The target is a DUF1476 domain-containing protein from Azospirillum: MTLFDEREQAFENQFSHDQDLMFRVRVRRDRLAGLWAAGLLGKRGAEAESYARDLVEADVGTAGPHDVMERLSRDLHERGVGLTERQMAKELSRISAEARRQVMAE

The starting nanobody, numbered sequentially along its chain, is: EVQLVESGGGLVQPGGSLRLSCVGSGRTRLIFYMGWYRQAPGQEPEFLARIGRGGSTKYADSVKGRFTISRDLAKSTVYLQMDYLKPEDTAVYYCNAEDLVFGEEAWGQGTQVTVSS

This is the structural model for those sequences.
């Protein structure tokens, strides 16, 4: 392996590591948001975990994370949980920060 | 819920090469790591390599420089390119998949690799 090849490989390795971290943070955020919402929906234990898993799988299977807020809002509204859009955004911001903190501490 | 099927094992001469494949099916969207282990008769299982969803790799020192892990996310498939094979590489090779968020883990049935003249 030449010196040039070693430099190119190092750059590619860093890029892959950053993408792994971004994915881990996204999945952690979705799981935490799902568990938070599951609690408001009255779900416990295995039901809460199943709800969170379904939310994460739905988000990972789309071309972006834009469906998470809409799905959470719909589910909570259907169950009569009265959160405003501003309240939702505030909670999801807190959850996003916590997800990043947890992943970085691993 | 995740099923893994290995293929590509067989008999090869010392110094030869072999490429293993592992195809995942089922609930594969949450898989974060895919990797390879091997176990020879009477030996403990040995980690070989893993690749993260974003492409980060890790190798055991015993195979670094000879084995290369790669993946095809669209096909839910991981590969192990094995070069400069030695008789000591003779083992059953297992594919593994892991979800770091929910703790779900899957293993394949194994594929035999035999390095002999």
């Amino acid at each position: 392996m030449t010196l040039f090849d070693e430099r190119e490989q190092a750059f590619e390795n860093q890029f892959s590591h950053d993408q792994d971290l971004m994915f881990r943070v996204r999945v952690r955020r979705d799981r935490l948001a799902g568990l938070w919402a599951a609690g408001l929906l009255g779900k416990r234990g295995a039901e809460a975990e199943s709800y969170a898993r379904d939310l994460v799988e739905a988000d990972v299977g789309t071309a972006g994370p834009h469906d998470v807020m809409e799905r959470l809002s719909r589910d909570l509204h259907e169950r009569g949980v009265g959160l405003t859009e501003r309240q939702m955004a505030k909670e999801l911001s807190r959850i996003s920060a916590e997800a990043r903190r947890q992943v970085m501490a691993e | 819920e995740v099923q893994l099927v290995e293929s590509g094992g067989g008999l090869v001469q010392p110094g030869g090469s072999l490429r293993l494949s592992c195809v995942g099916s089922g609930r594969t969207r949450l898989i974060f790591y895919m990797g390879w282990y091997r176990q020879a008769p009477g030996q403990e299982p040995e980690f070989l390599a893993r690749i993260g969803r974003g492409g980060s790799t890790k190798y055991a020192d015993s195979v670094k420089g000879r084995f290369t892990i790669s993946r095809d996310l669209a096909k839910s498939t991981v590969y192990l390119q094995m070069d400069y094979l030695k008789p000591e590489d003779t083992a059953v090779y297992y594919c593994n998949a892991e979800d770091l968020v929910f703790g779900e883990e899957a293993w394949g049935q194994g594929t035999q690799v035999t390095v002999s003249s």

Every structure and binding change here is computed rather than measured.

Is E104D a predicted improvement or a regression from the starting design? Neither; it performs on par. In CDR3, glutamate and the shorter aspartate both form a salt bridge with target R53, which suggests that this pairing tolerates a change in reach. The starting design remains the parent, on which new mutations are made.

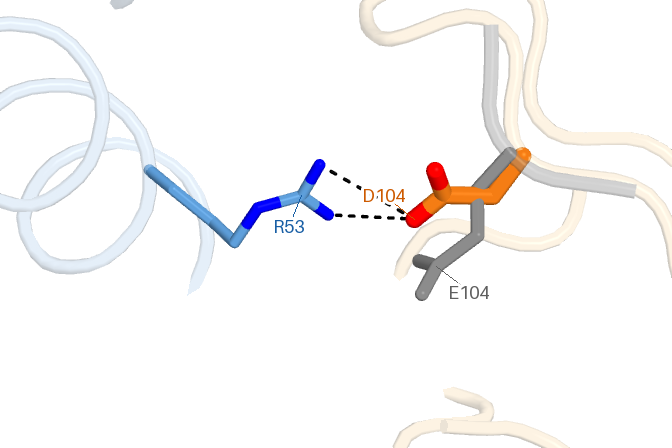
E104D beside target R53, with the old side chain gray, the new one orange and the target blue. In every panel, a dashed line is a polar contact in that particular model; a bond that most other predictions lack is treated as absent in the text.

Up, down or flat: where does predicted binding go after R27Y? Down. In CDR1, R27 forms salt bridges with target D54 and E57, despite lying against the positive target R53. Tyrosine cannot supply that charge, a plausible cause, though the variant cannot be placed reliably enough to tell.

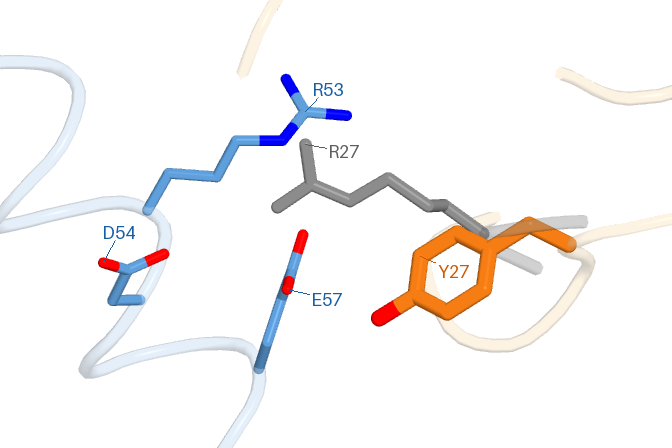
R27Y with target R53, D54 and E57.

Does L30R+G52R+G54S favor or disfavor modelled binding? It disfavors it. The parent's CDR1 residue L30 rests on target V56 and E57; in CDR2, G52 grazes target D20 and the G54 backbone hydrogen-bonds to target S16 and D20. The variant's pose is uncertain, and no single mutation can take the blame.

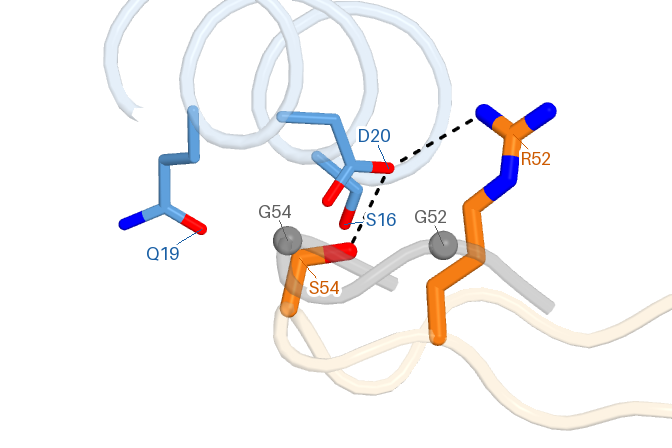
G54S and G52R with target S16, Q19 and D20.

Is L30H expected to hurt or help binding? It hurts. Leucine offers a nonpolar surface to target V56 and the stem of E57, which the more polar histidine may match poorly. That is only an inference, since no dependable pose emerges.

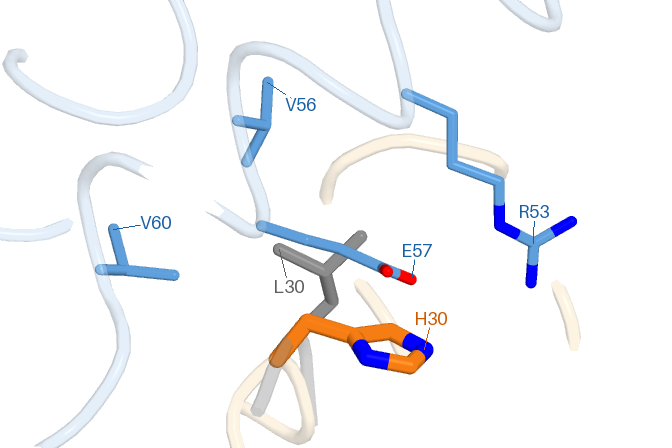
L30H with target R53, V56, E57 and V60.

Should G54Y count as a predicted gain of binding? Yes, and it becomes the parent. The backbone hydrogen bonds to target S16 and D20 survive, while the new ring lies against target Q19, D20 and F23. The gain probably comes from covering helix surface that glycine, with no side chain, leaves open.

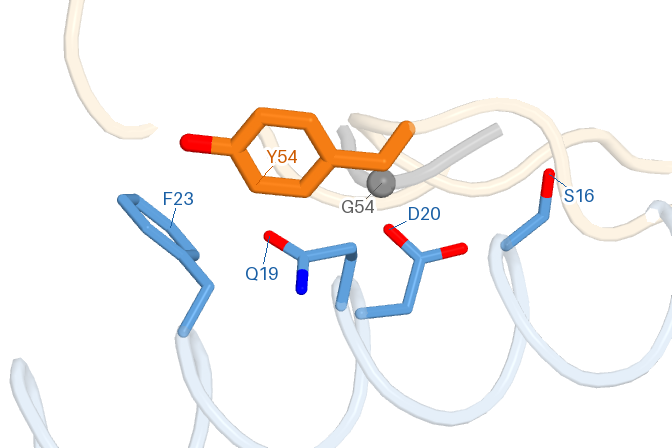
G54Y with target S16, Q19, D20 and F23.

What is the verdict on Y54L+V101A+F102R? Strongly unfavorable: predicted binding is far weaker. The Y54 ring goes, and in CDR3 so do V101, which meets target V27 and R31, and F102, which meets target R31 and R53. Lost packing and an arginine placed among arginines could both matter, but without a trustworthy pose the causes stay unresolved.

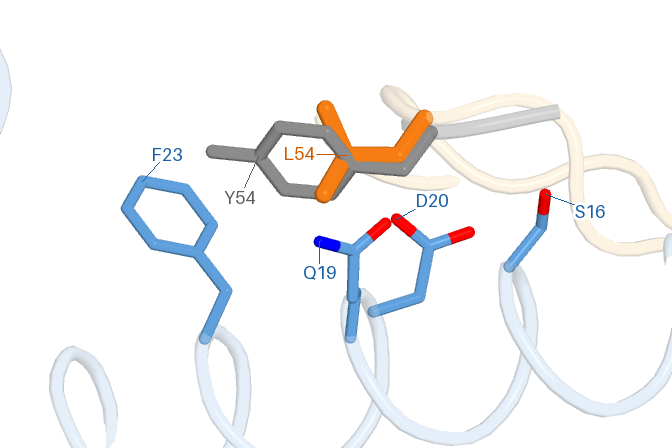
Y54L, from the combined variant, with target S16, Q19, D20 and F23.

Is F32R an improvement or a regression in computed binding? A regression. In CDR1, F32 spans target D20, F23 and R24, whereas arginine keeps only R24, setting like charges together. Repulsion and reduced packing are likely causes. Elsewhere, binder R27 leaves target R53, and binder R53 loses its backbone hydrogen bond to target D20.

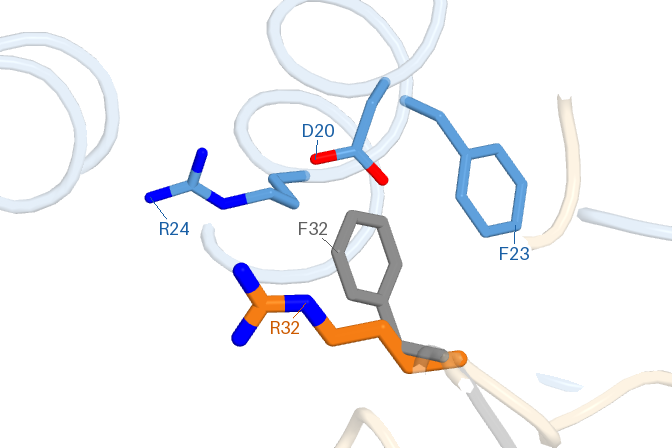
F32R with target D20, F23 and R24.

After R53T in the binder's CDR2, is predicted binding up, down or flat? Flat, so the parent stays. Threonine preserves both the backbone hydrogen bond to target D20 and the contact with target F23. Neither appears to need arginine's length or charge.

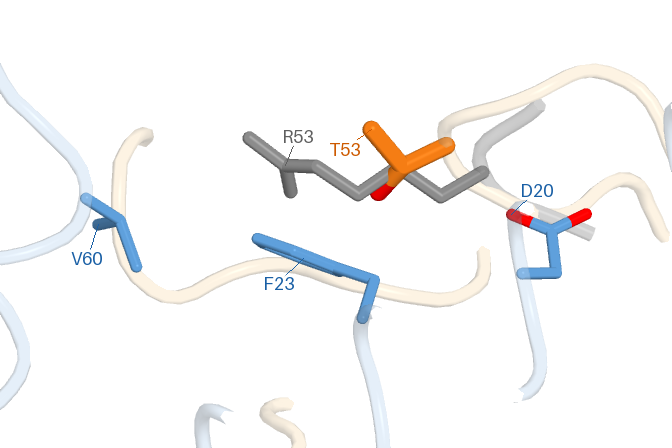
Binder R53T with target D20, F23 and V60.

Does Y54L alone favor or disfavor binding in the model? It disfavors it. Leucine still touches target Q19 and D20 and keeps its backbone bond to D20, but loses target F23 and the bond to S16. The contacts of binder R27 with target R53 and of binder R53 with target D20 also go. Tyrosine's long, flat ring seems to fit this patch better than a branched chain.

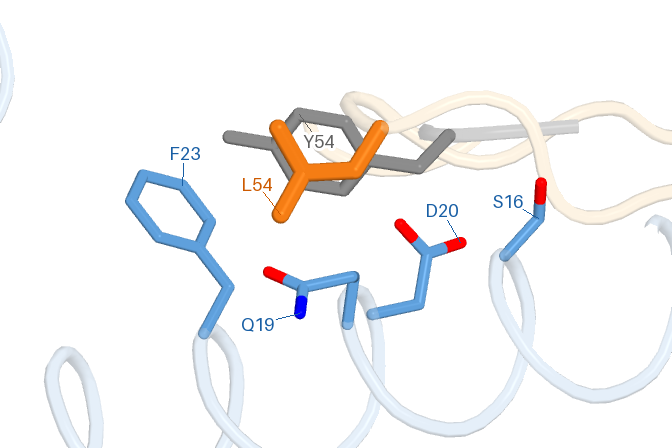
Y54L with target S16, Q19, D20 and F23.

Does L100Q hurt or help predicted binding? Neither. In CDR3, L100 leans on target R24, while glutamine only brushes target R24 and R28, and binder D99 loses its salt bridge with target R53. These interactions apparently contribute little on balance, and the parent keeps leucine.

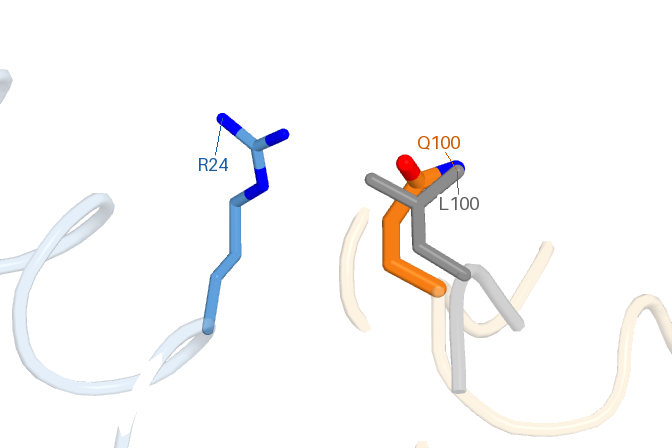
L100Q with target R24.

Should F102D be considered a gain-of-binding variant? No, the prediction is neutral, and F102 stays. The ring's packing against target R31 and R53 gives way to a salt bridge with that R53, which binder V101 now also touches. One kind of interaction plausibly compensates for another, since arginine offers both a nonpolar stem and a charged tip.

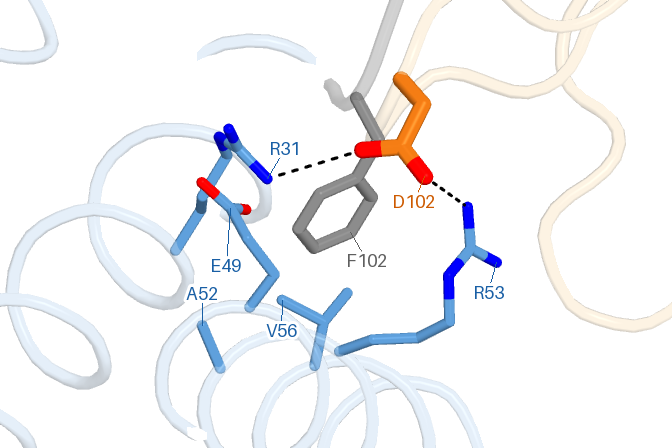
F102D with target R31, E49, A52, R53 and V56.

What is the modelled binding verdict on L100M? Indifferent: no real change. Methionine gives up leucine's packing on target R24 and merely skims target R28 and E106, and binder D99 again loses its salt bridge. As with glutamine, the flexible chain finds little to rest on, at no evident cost.

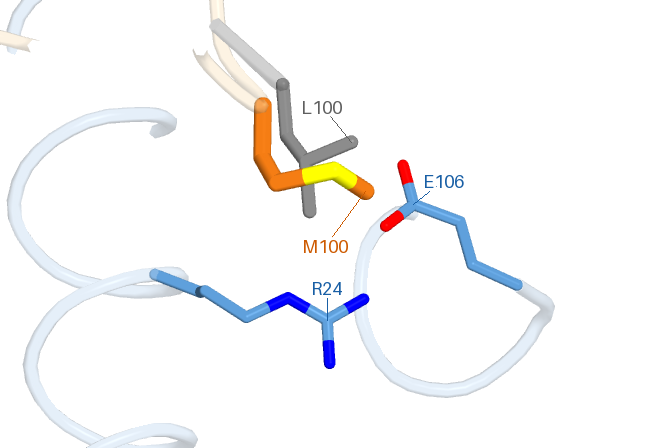
L100M with target R24 and E106.

Is L100I predicted to be an improvement or a regression over the parent? An improvement, and it joins Y54 in the new parent. Isoleucine keeps target R24 and also reaches target V27. Because leucine and isoleucine are isomers, shape is the likely explanation: branching nearer the backbone may seat nonpolar surface better against the helix.

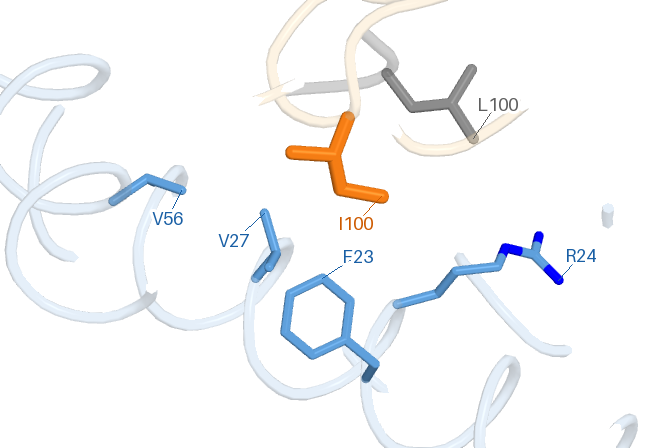
L100I with target F23, R24, V27 and V56, the old binder laid onto the new pose.

Up, down or flat: what does E104Q do to computed binding? Flat, leaving the parent unchanged. The salt bridge with target R53 becomes a hydrogen bond. Together with E104D, this suggests that neither glutamate's exact length nor its charge is essential here.

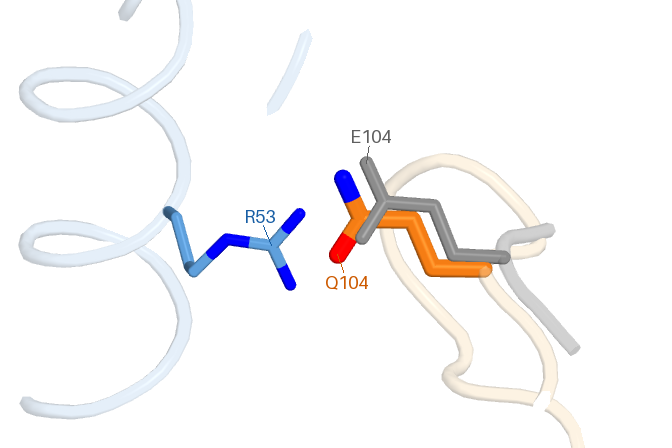
E104Q with target R53.

Is G52F expected to favor or disfavor binding? It disfavors it. Glycine sits just within reach of target D20, while phenylalanine finds no consistent partner. Binder F32 and S56 lose their packing on D20, although binder I100 gains target F23. The bulky ring may disturb how its neighbors settle around the aspartate.

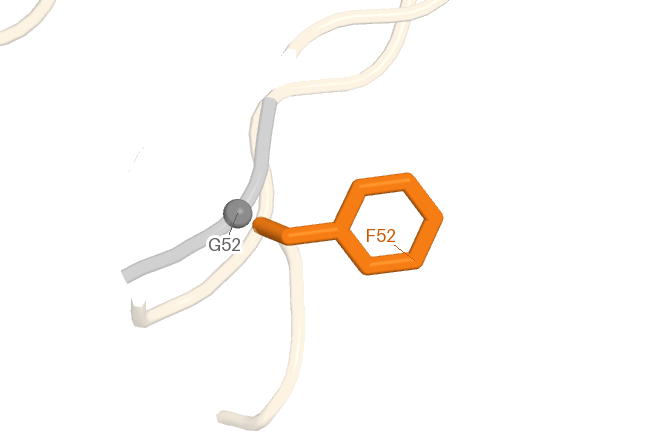
G52F, the old binder laid onto the new pose, with no target residue near enough to draw.

Does R29S+G52S+E104Q hurt or help predicted binding? It helps, and all three mutations are kept. In CDR1, R29 lies against target E57, whereas serine only skirts E57 and V60. S52 turns a glancing contact with target D20 into a hydrogen bond, and Q104 has no stable contact to replace the salt bridge with target R53.

Elsewhere, binder V101 gains packing on target V27 and binder F102 on target V56, while binder L30 leaves target R53 and the backbones of binder R53 and S56 release target D20. The S52 bond is a tempting explanation, and E104Q alone is neutral, but neither serine is tested separately, so the credit belongs to the combination.

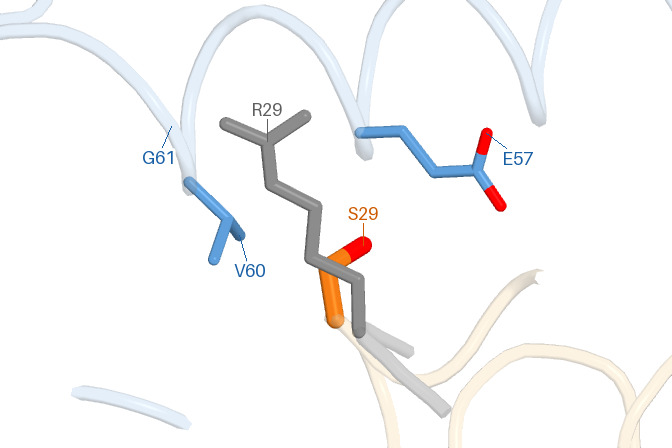
R29S with target E57, V60 and G61.

The best design carries R29S+G52S+G54Y+L100I+E104Q, has a confidently modelled interface, and is predicted to bind far better than the start: EVQLVESGGGLVQPGGSLRLSCVGSGRTSLIFYMGWYRQAPGQEPEFLARISRYGSTKYADSVKGRFTISRDLAKSTVYLQMDYLKPEDTAVYYCNAEDIVFGQEAWGQGTQVTVSS

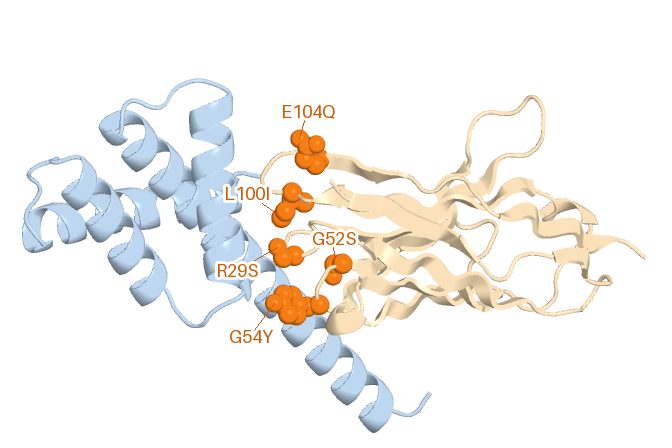
The whole final complex, with the target pale blue, the binder pale orange and side chains that differ from the start as orange spheres.

What, then, does this target want from a binder? The predictions favor close coverage of its helical surface from S16 to R31. That means tyrosine at binder position 54 against target Q19, D20 and F23, and phenylalanine at 32 across target D20, F23 and R24. Isoleucine is preferred at binder 100 beside target R24, although in the final design it is binder V101 that covers target V27, along with R31. Binder position 52 appears to suit a small residue, with serine able to hydrogen-bond to target D20.

Along target R53 to V60, the predictions favor arginine at binder 27, pairing with target D54 and E57, and leucine at 30, covering target V56, E57 and V60. Binder positions 53, 102 and 104 are more forgiving, accepting threonine, aspartate, and aspartate or glutamine, respectively. The changes to avoid in the binder are removing the charge at 27, putting a polar ring at 30, bringing a positive charge up to target R24 from 32, adding bulk at 52, and trading the ring at 54 for leucine.